# Tuning an antibody against a DUF721 protein, swap by swap

The target is a DUF721 domain-containing protein from Acidobacteriaceae: MQNMRDILRGSLGRSLRELPDEDRLAAAWPVACGAALAGHGEVLHLDAERVLHVRVAGSEWMKQFLHMRSALANDLARIAAVRFNGIHFEEREVCGHGLARHPQNPRRSKR

The starting binder is an antibody Fv: VH: QVQLQQSGAELMKPGASVKISCKATGYIFTSYAMAWVKQRPGHGLEWIGEIWAPYDYINYNEKFKGKATFTADTSSNTAYMQLSSLTSEDSAVYYCARHTKTPNIIDYWGQGTTLTVSS VL: DIQMTQTTSSLSASLGDRVTISCRASQDGGLGLNWYQQKPDGTVKLLIYYASRLQSGVPSRFSGSGSGTDYSLTISNLEQEDIATYFCQQFGITPLTFGGGTKLEIK

Structure prediction before any mutation:
Amino acid sequence: MQNMRDILRGSLGRSLRELPDEDRLAAAWPVACGAALAGHGEVLHLDAERVLHVRVAGSEWMKQFLHMRSALANDLARIAAVRFNGIHFEEREVCGHGLARHPQNPRRSKR
Amino acid sequence: QVQLQQSGAELMKPGASVKISCKATGYIFTSYAMAWVKQRPGHGLEWIGEIWAPYDYINYNEKFKGKATFTADTSSNTAYMQLSSLTSEDSAVYYCARHTKTPNIIDYWGQGTTLTVSS
Amino acid sequence: DIQMTQTTSSLSASLGDRVTISCRASQDGGLGLNWYQQKPDGTVKLLIYYASRLQSGVPSRFSGSGSGTDYSLTISNLEQEDIATYFCQQFGITPLTFGGGTKLEIK
């Protein structure tokens, strides 16, 4: 499978080190989690306080990610070469209606 | 406004158990983790651990495993800490404090519960 | 565990002074550091989070700085209400750990 960094570099003509910190952290997410966990969390954004927001696919996955939070944050920082203040896990937005109906996904409005 | 109201001071004998309560008002209890902190003169503040009840998530400082047990009642918005097999080293002020949704911040503290263990 | 050291255990200063309280971590936790104020009656409040962010409702005469292993809290224009003990707290690695505290008194 072709490396995403290689695709971005070849297609856009940019250095990967020019990516915003948020994009570098998002690219690191599947590497830090591994294949089994990566699909159960979705990087939403890096906020102004430098906290990475990740949506989690259910309460059983929430418990597992919470136990791993410190290790994941450290691995993400190392892999992405980005200092940040940690990970906020959220199961879903307070208003369940919008999420359940393919809402205008809050993560899209921030990315 | 966020408020954490703890149960009152306790005077206990060695070997007994005690349960300290922390009632939360002014926010959605299940949306935040609750921390417990011990303060003794000369030993500063010690993080005992945290609980986030909806997820059955409990993380104890290894130093307090077997000493402290966390529970919560989401219908009454109350967190509990039980201390077992009390000794004089358990004499301290104990705080509950709210972890924010953002990681590793404790923003609101209870008033403290003084525990005295004497023979 | 990350050990937090506040080498100054008590400090005496005059109203209107600027004071700086230092905090050192035994290792870089990778994330950051918070500051708390404990009043003589035992009331505890968050002052500064993430090393330099001011908590809502905290007067602007409080500020935080530092990174890695060395951090400081600065209080400018001391007021009577600033009589308290100040604690730093690291959060990069569990267990969360606190400094020993710096008790501030005003003459």
């Amino acid at each position: 499978m072709q490396n995403m960094r290689d695709i971005l570099r070849g297609s856009l003509g940019r250095s990967l080190r020019e990516l915003p910190d948020e994009d570098r952290l998002a690219a690191a997410w599947p590497v830090a989690c591994g294949a089994a966990l990566a699909g159960h969390g979705e990087v939403l954004h890096l906020d102004a306080e430098r906290v990475l927001h990740v949506r989690v696919a259910g309460s059983e996955w929430m418990k597992q990610f919470l136990h791993m939070r410190s290790a994941l944050a450290n691995d993400l920082a190392r892999i992405a070469a980005v200092r940040f203040n940690g990970i906020h896990f959220e199961e879903r937005e307070v208003c369940g209606h919008g999420l359940a109906r393919h809402p205008q996904n809050p993560r899209r409005s921030k990315r | 406004q966020v408020q954490l109201q703890q149960s009152g001071a306790e005077l206990m004998k060695p070997g007994a158990s005690v349960k300290i309560s922390c009632k939360a008002t002014g926010y959605i209890f299940t949306s935040y983790a609750m921390a417990w902190v011990k303060q003794r003169p000369g030993h500063g503040l010690e993080w005992i651990g945290e609980i986030w009840a909806p997820y059955d998530y409990i993380n104890y400082n290894e130093k307090f495993k077997g000493k402290a047990t966390f529970t919560a009642d989401t219908s009454s918005n109350t967190a509990y800490m039980q201390l077992s097999s009390l000794t004089s080293e358990d004499s301290a002020v104990y705080y509950c404090a709210r972890h924010t949704k953002t990681p590793n911040i404790i923003d609101y503290w209870g008033q403290g519960t003084t525990l005295t263990v004497s023979s | 565990d990350i050990q937090m050291t506040q080498t100054t255990s008590s400090l005496s200063a005059s109203l209107g002074d600027r004071v700086t309280i230092s905090c050192r971590a035994s290792q870089d936790g990778g994330l950051g550091l918070n500051w708390y104020q404990q009043k003589p009656d035992g009331t505890v409040k968050l002052l500064i989070y993430y090393a330099s962010r001011l908590q809502s409702g905290v007067p602007s005469r409080f500020s935080g700085s530092g990174s890695g292993t060395d951090y400081s809290l600065t209080i400018s224009n001391l007021e009577q209400e600033d009589i308290a003990t100040y604690f730093c707290q690291q959060f990069g690695i569990t267990p969360l750990t606190f400094g020993g505290g710096t008790k501030l008194e005003i003459k």

Binder residues carry a VH or VL prefix and are numbered sequentially along each chain. Unprefixed residues belong to the target.

The site spans helices, strands and loops. At the start, aromatic side chains in VH CDR-H2 cover helical M62, L66 and H67, while CDR-H3 lies against strand residues V51, I87 and H88. VL meets the loops around E49, R83 and N85.

Every structure and outcome here is a prediction, with no experimental measurement behind it. Each round modifies the baseline, the best design so far.

## 1. VH S31D, VH W52F and VL F91Y

Problem: Do these three swaps make a stronger binder?

Solution: Yes, it is predicted to be stronger. VL F91 only grazes N85, whereas tyrosine, with its added hydroxyl, hydrogen-bonds to that residue's backbone. VL L31 also gains contacts with A73, R83 and G86. The smaller ring of VH F52 keeps L66 but gives up M62, and VH position 31 has no steady contact either way. The tyrosine plausibly helps, though no swap is isolated. All three enter the baseline.

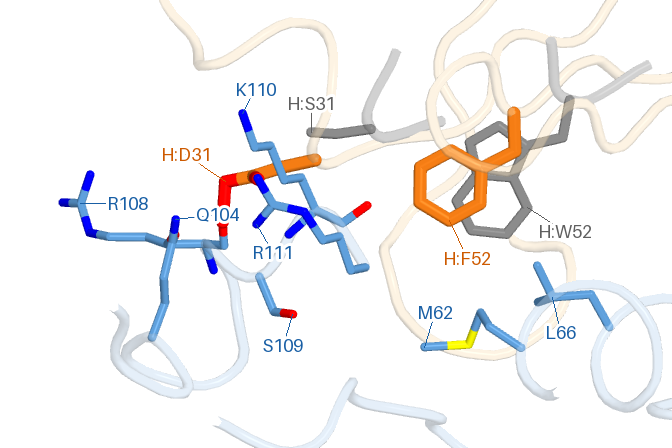
VH W52F and VH S31D with target residues including M62 and L66, with old side chains gray, new ones orange and the target blue. Here and below, any dashes link polar atoms that lie close in one sampled model; the description keeps to bonds found in a majority of the models.

## 2. VH K101T and VL R53S

Problem: How does this pair compare with the baseline in affinity?

Solution: The predictions match closely. VH K101 rests on H88 and makes a backbone hydrogen bond there, while threonine bonds to R69 and Q104 instead. The short VL serine loses arginine's contacts with A48 and E49. The binder shifts and VH E50 forms a salt bridge with R69, so gains may offset losses. Neither swap is kept.

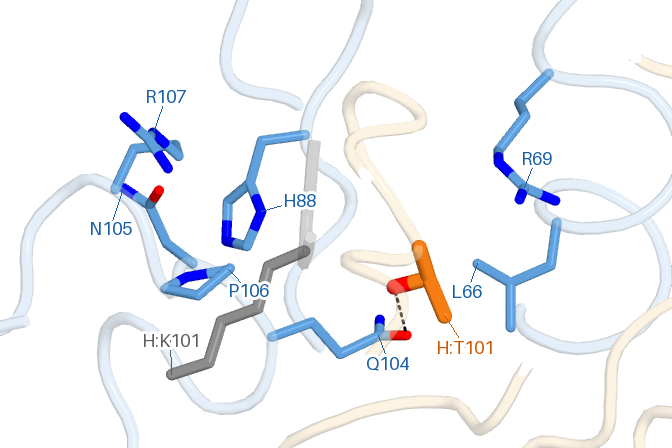
VH K101T with target residues including R69, H88 and Q104.

## 3. VH F52K and VH K101T

Problem: Is this variant a weaker or stronger partner?

Solution: Neither, by the prediction. Lysine only brushes L66, which VH F52 sits against. VH T101 again trades H88 for R69, and the bridge from VH E50 to R69 returns, perhaps making up for the lost packing. The baseline stands.

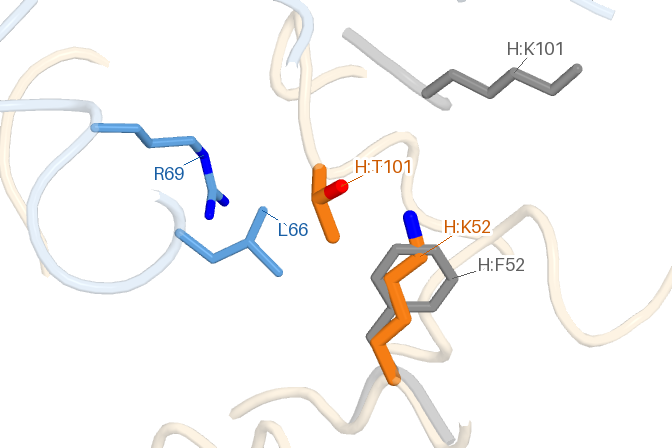
VH K101T and VH F52K beside target L66 and R69, with the old binder laid onto the new pose.

## 4. VH Y32M, VH F52Q and VL Y50H

Problem: Does this trio bind more strongly?

Solution: No, predicted binding is far weaker. VL Y50 lies across E49, V51 and N85, but histidine holds only N85, albeit with a hydrogen bond. VH Q52 hardly reaches L66, and backbone bonds to K63 and R83 disappear elsewhere. VH position 32 has no stable contact before or after. Thinning two packing patches together may explain the drop, and the swaps are discarded.

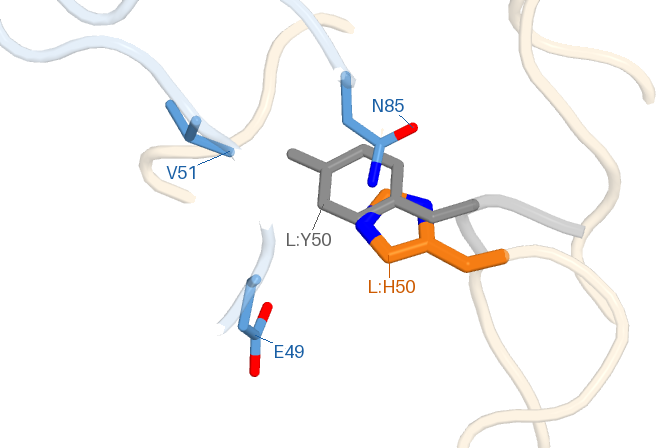
VL Y50H with target E49, V51 and N85.

## 5. VH I28P and VL Y50L

Problem: How does this variant measure up to the baseline?

Solution: Its computed affinity falls short. Leucine retains the contacts of VL Y50 with E49 and N85 but misses V51, and VL L31 loses its backbone bond to R83. Neither residue at VH position 28 engages the target. The broad tyrosine ring seems to suit this surface better, although proline could also affect its own loop. The baseline stays.

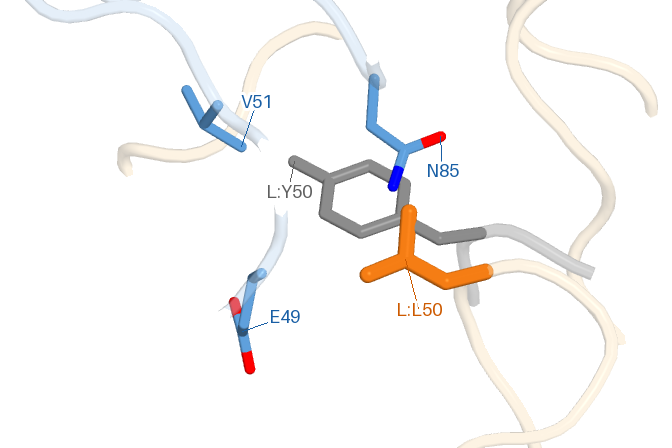
VL Y50L with target E49, V51 and N85.

## 6. VH D31W, VL G30D and VL Y49E

Problem: Do these swaps weaken or strengthen the partnership?

Solution: They are predicted to weaken it greatly. In the baseline, VL Y49 packs against and hydrogen-bonds to E49, VL G30 makes a backbone bond to R83, and VH D31 has no steady partner. The variant cannot be placed reliably, so its contacts are unknown. Repulsion between the new glutamate and target E49 is one possible cause. Nothing carries forward.

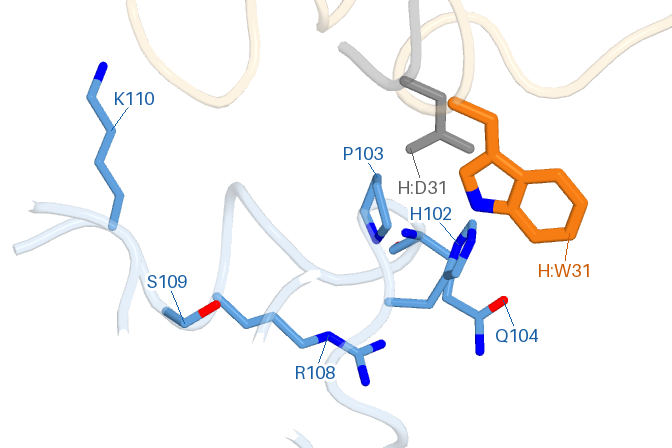
VH D31W with target residues including H102, Q104 and R108.

## 7. VL R53K

Problem: Does lysine here make a stronger binder?

Solution: No, it is expected to bind about as well. VL R53 bonds to the backbone of A48 and leans on E49, while lysine keeps the positive charge but only skims both. Those arginine contacts therefore look dispensable. The baseline keeps arginine.

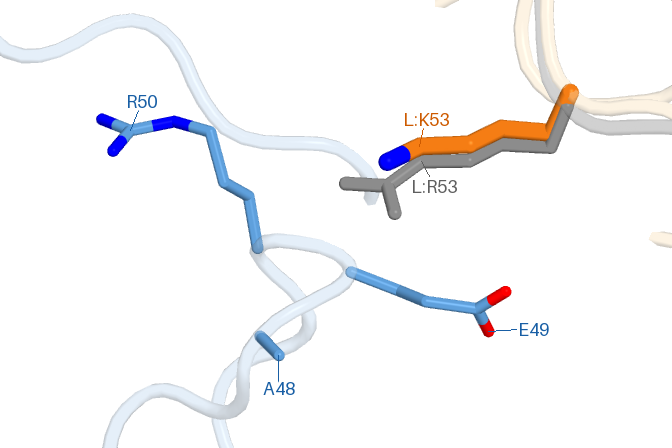
VL R53K with target A48, E49 and R50.

## 8. VH D56N, VH I58H and VL Y91D

Problem: Where does this combination stand against the baseline?

Solution: It falls far short in predicted affinity. VH position 56 keeps its backbone bond to K63, and VH position 58 still just brushes H67. Aspartate, however, loses the bond from VL Y91 to N85, and VL L31 comes off A73 and G86. VL R53 trades its A48 bond for an E49 salt bridge. The losses point toward the VL swap without proving it responsible. All three are dropped.

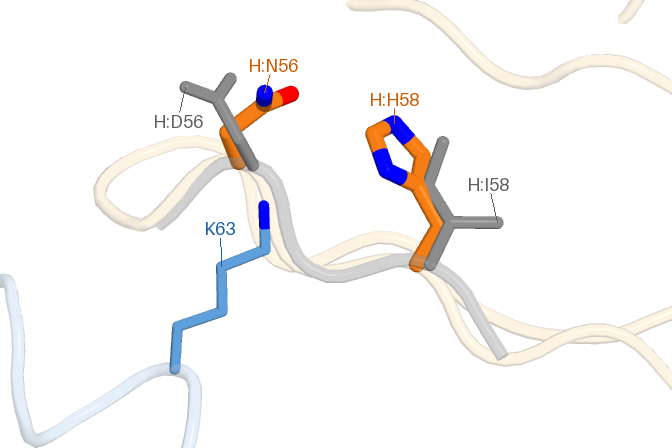
VH D56N and VH I58H with target K63.

## 9. VL D28E and VL Y50V

Problem: Is this a weaker or stronger partner for the target?

Solution: Much weaker, as modelled. Glutamate has the charge of VL D28 yet loses its salt bridge to R83, suggesting that geometry matters too. Valine keeps only N85 from the patch under VL Y50. The binder shifts, and VL L31 loses A73, R83 and G86. Either swap could be responsible, and neither stays.

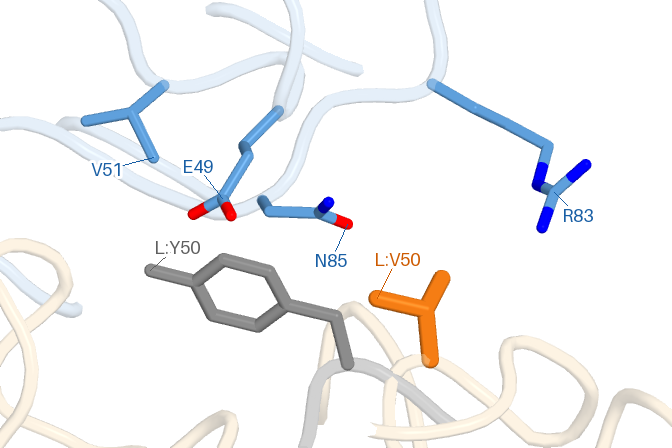
VL Y50V with target E49, V51, R83 and N85.

## 10. VH T30D

Problem: Does an aspartate here tighten binding?

Solution: No, computed binding is about the same. Threonine has no lasting contact, while aspartate settles against R107. Despite the opposite charges, no salt bridge appears, and this contact outside the main site seems to add little. The baseline is unchanged.

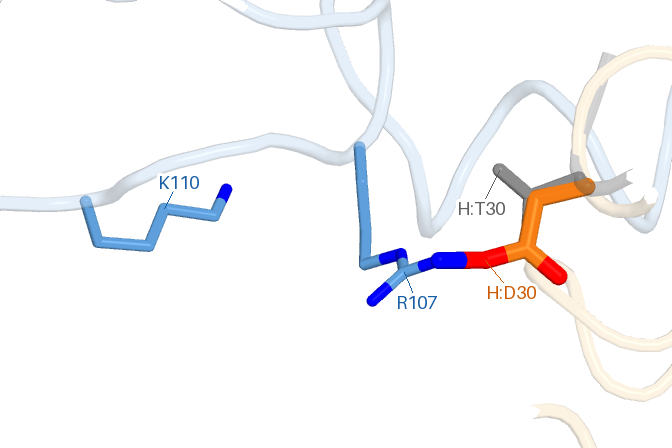
VH T30D with target R107 and K110.

## 11. VH D31H and VH Y55W

Problem: How does affinity compare after these two swaps?

Solution: It is predicted to fall far below the baseline. VH D31 has no steady contact, but VH Y55 covers S59, M62 and L66 and hydrogen-bonds to E91. Tryptophan is bulkier and lacks the hydroxyl, so it may fit poorly. With no trustworthy pose for the variant, contacts cannot confirm this. Both swaps are set aside.

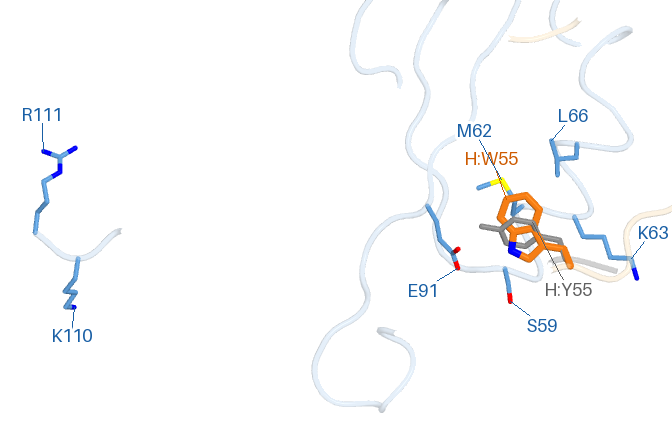
VH Y55W with target residues including S59, M62, L66 and E91.

## 12. VH A33E

Problem: Does glutamate make a weaker or stronger partner?

Solution: Stronger, the prediction says. Alanine makes no steady contact, whereas the longer, acidic glutamate forms a salt bridge with R69. VH E50 bridges to R69 as well, and packing against H88 passes from VH K101 to VH P103. The VH E50 bridge also appears in rounds 2 and 3 without a net gain, so the glutamate's own bridge is the likelier cause. VH A33E joins the baseline.

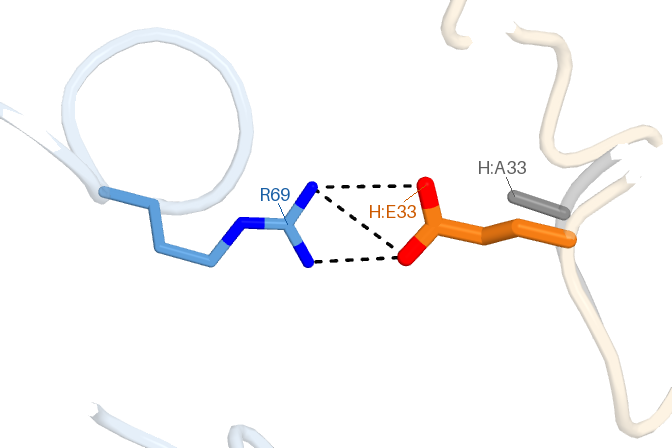
VH A33E with target R69.

## 13. VL Y49L and VL G92S

Problem: Is this variant a stronger binder?

Solution: No, it is modelled as weaker. Leucine loses the hydrogen bond and packing that VL Y49 makes with E49. Serine keeps the backbone bond of VL G92 to S70 but drops the one to N74. VH P103 and VL Y50 also slip off V51, and new contacts, including a bridge from VL R53 to E49, apparently fail to compensate. The baseline holds.

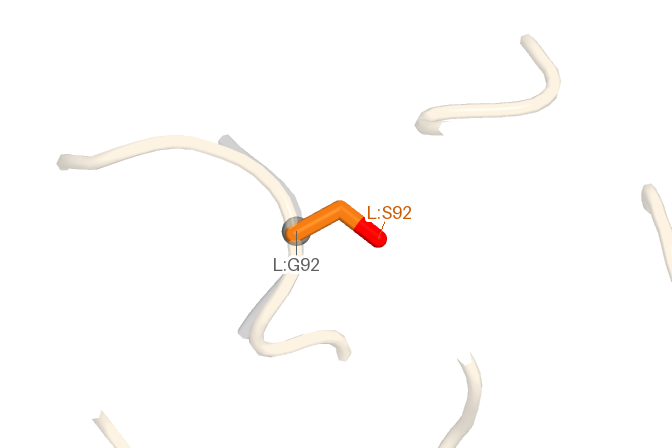
VL G92S, with no target residue close enough to be drawn.

## 14. VH T102R and VL G30Q

Problem: How does this pair fare against the baseline?

Solution: It comes out ahead in predicted affinity. VH T102 only grazes E49 and V51, but the long, positive arginine lies against both and forms salt bridges with D47 and E49. Glutamine turns the glancing contacts of VL G30 into packing against helical N74 and A77. Elsewhere, VL T94 gains hydrogen bonds to S70, while backbone bonds to R83 and N74 are lost. Both swaps may contribute, and both are kept.

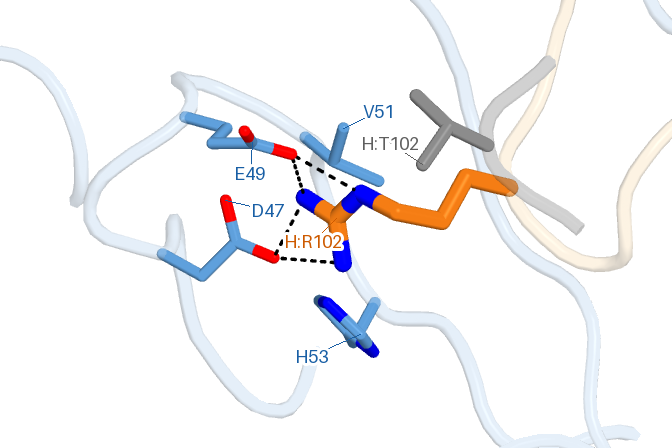
VH T102R with target D47, E49, V51 and H53.

## 15. VH F52D, VH Y57R and VL Y49K

Problem: Is the binder weaker or stronger with these swaps?

Solution: Far weaker, by the prediction. Charges replace three rings: VH F52 on L66, VH Y57 on L66 and H67, and VL Y49 on E49. No dependable pose emerges, so the new contacts are unknown, but hydrophobic L66 is probably a poor neighbor for charged groups. The baseline remains.

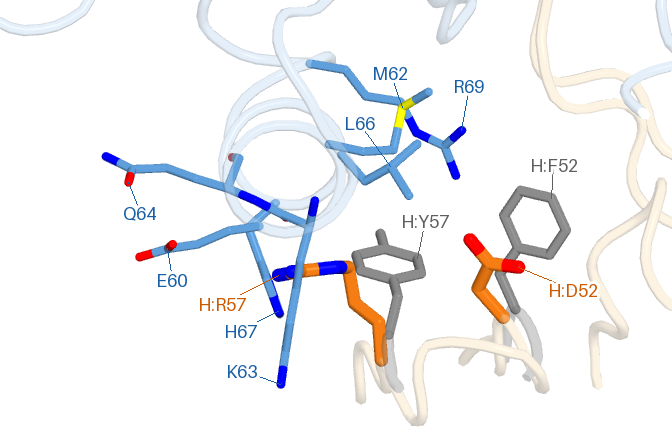
VH Y57R and VH F52D with target residues including L66, H67 and R69, with the variant laid onto the earlier design's pose.

## What this target wants

The best design comes from round 14 and is predicted to bind far better than the start. It carries VH S31D, VH A33E, VH W52F, VH T102R, VL G30Q and VL F91Y.

Its sequence is: VH: QVQLQQSGAELMKPGASVKISCKATGYIFTDYEMAWVKQRPGHGLEWIGEIFAPYDYINYNEKFKGKATFTADTSSNTAYMQLSSLTSEDSAVYYCARHTKRPNIIDYWGQGTTLTVSS VL: DIQMTQTTSSLSASLGDRVTISCRASQDGQLGLNWYQQKPDGTVKLLIYYASRLQSGVPSRFSGSGSGTDYSLTISNLEQEDIATYFCQQYGITPLTFGGGTKLEIK

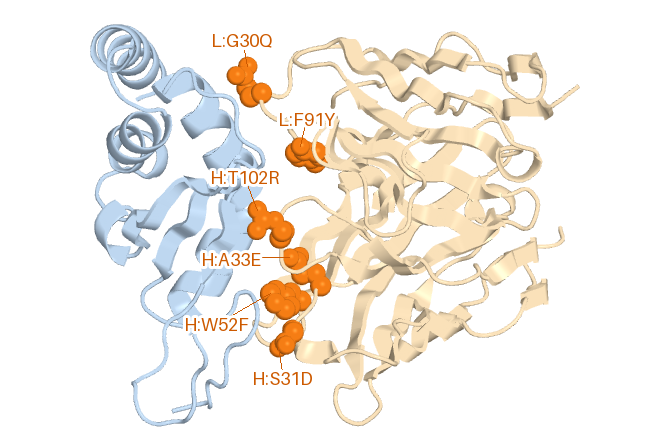
The final complex, with the target pale blue, the binder pale orange and side chains that differ from the start as orange spheres.

The predictions favor complementary charges that reach their partners: VH E33 and VH E50 at R69, VH R102 at D47 and E49, and VL D28 at R83.

They also favor tyrosines that can pack or hydrogen-bond: VL Y49 at E49, VL Y50 across E49, V51 and N85, and VL Y91 at N85. On the helix, VH F52, VH Y55 and VH Y57 surround L66. VH P103 adds compact packing at V51 and I87, while VL Q30 and VL L31 cover A73, N74 and A77.

There appears to be more freedom at VH positions 30 and 101 and VL position 53, and VH position 52 accepts lysine alongside VH K101T. What the predictions discourage is replacing the interface tyrosines, whether with smaller, charged or bulkier residues. Every variant that does so fares worse, although each carries other swaps too.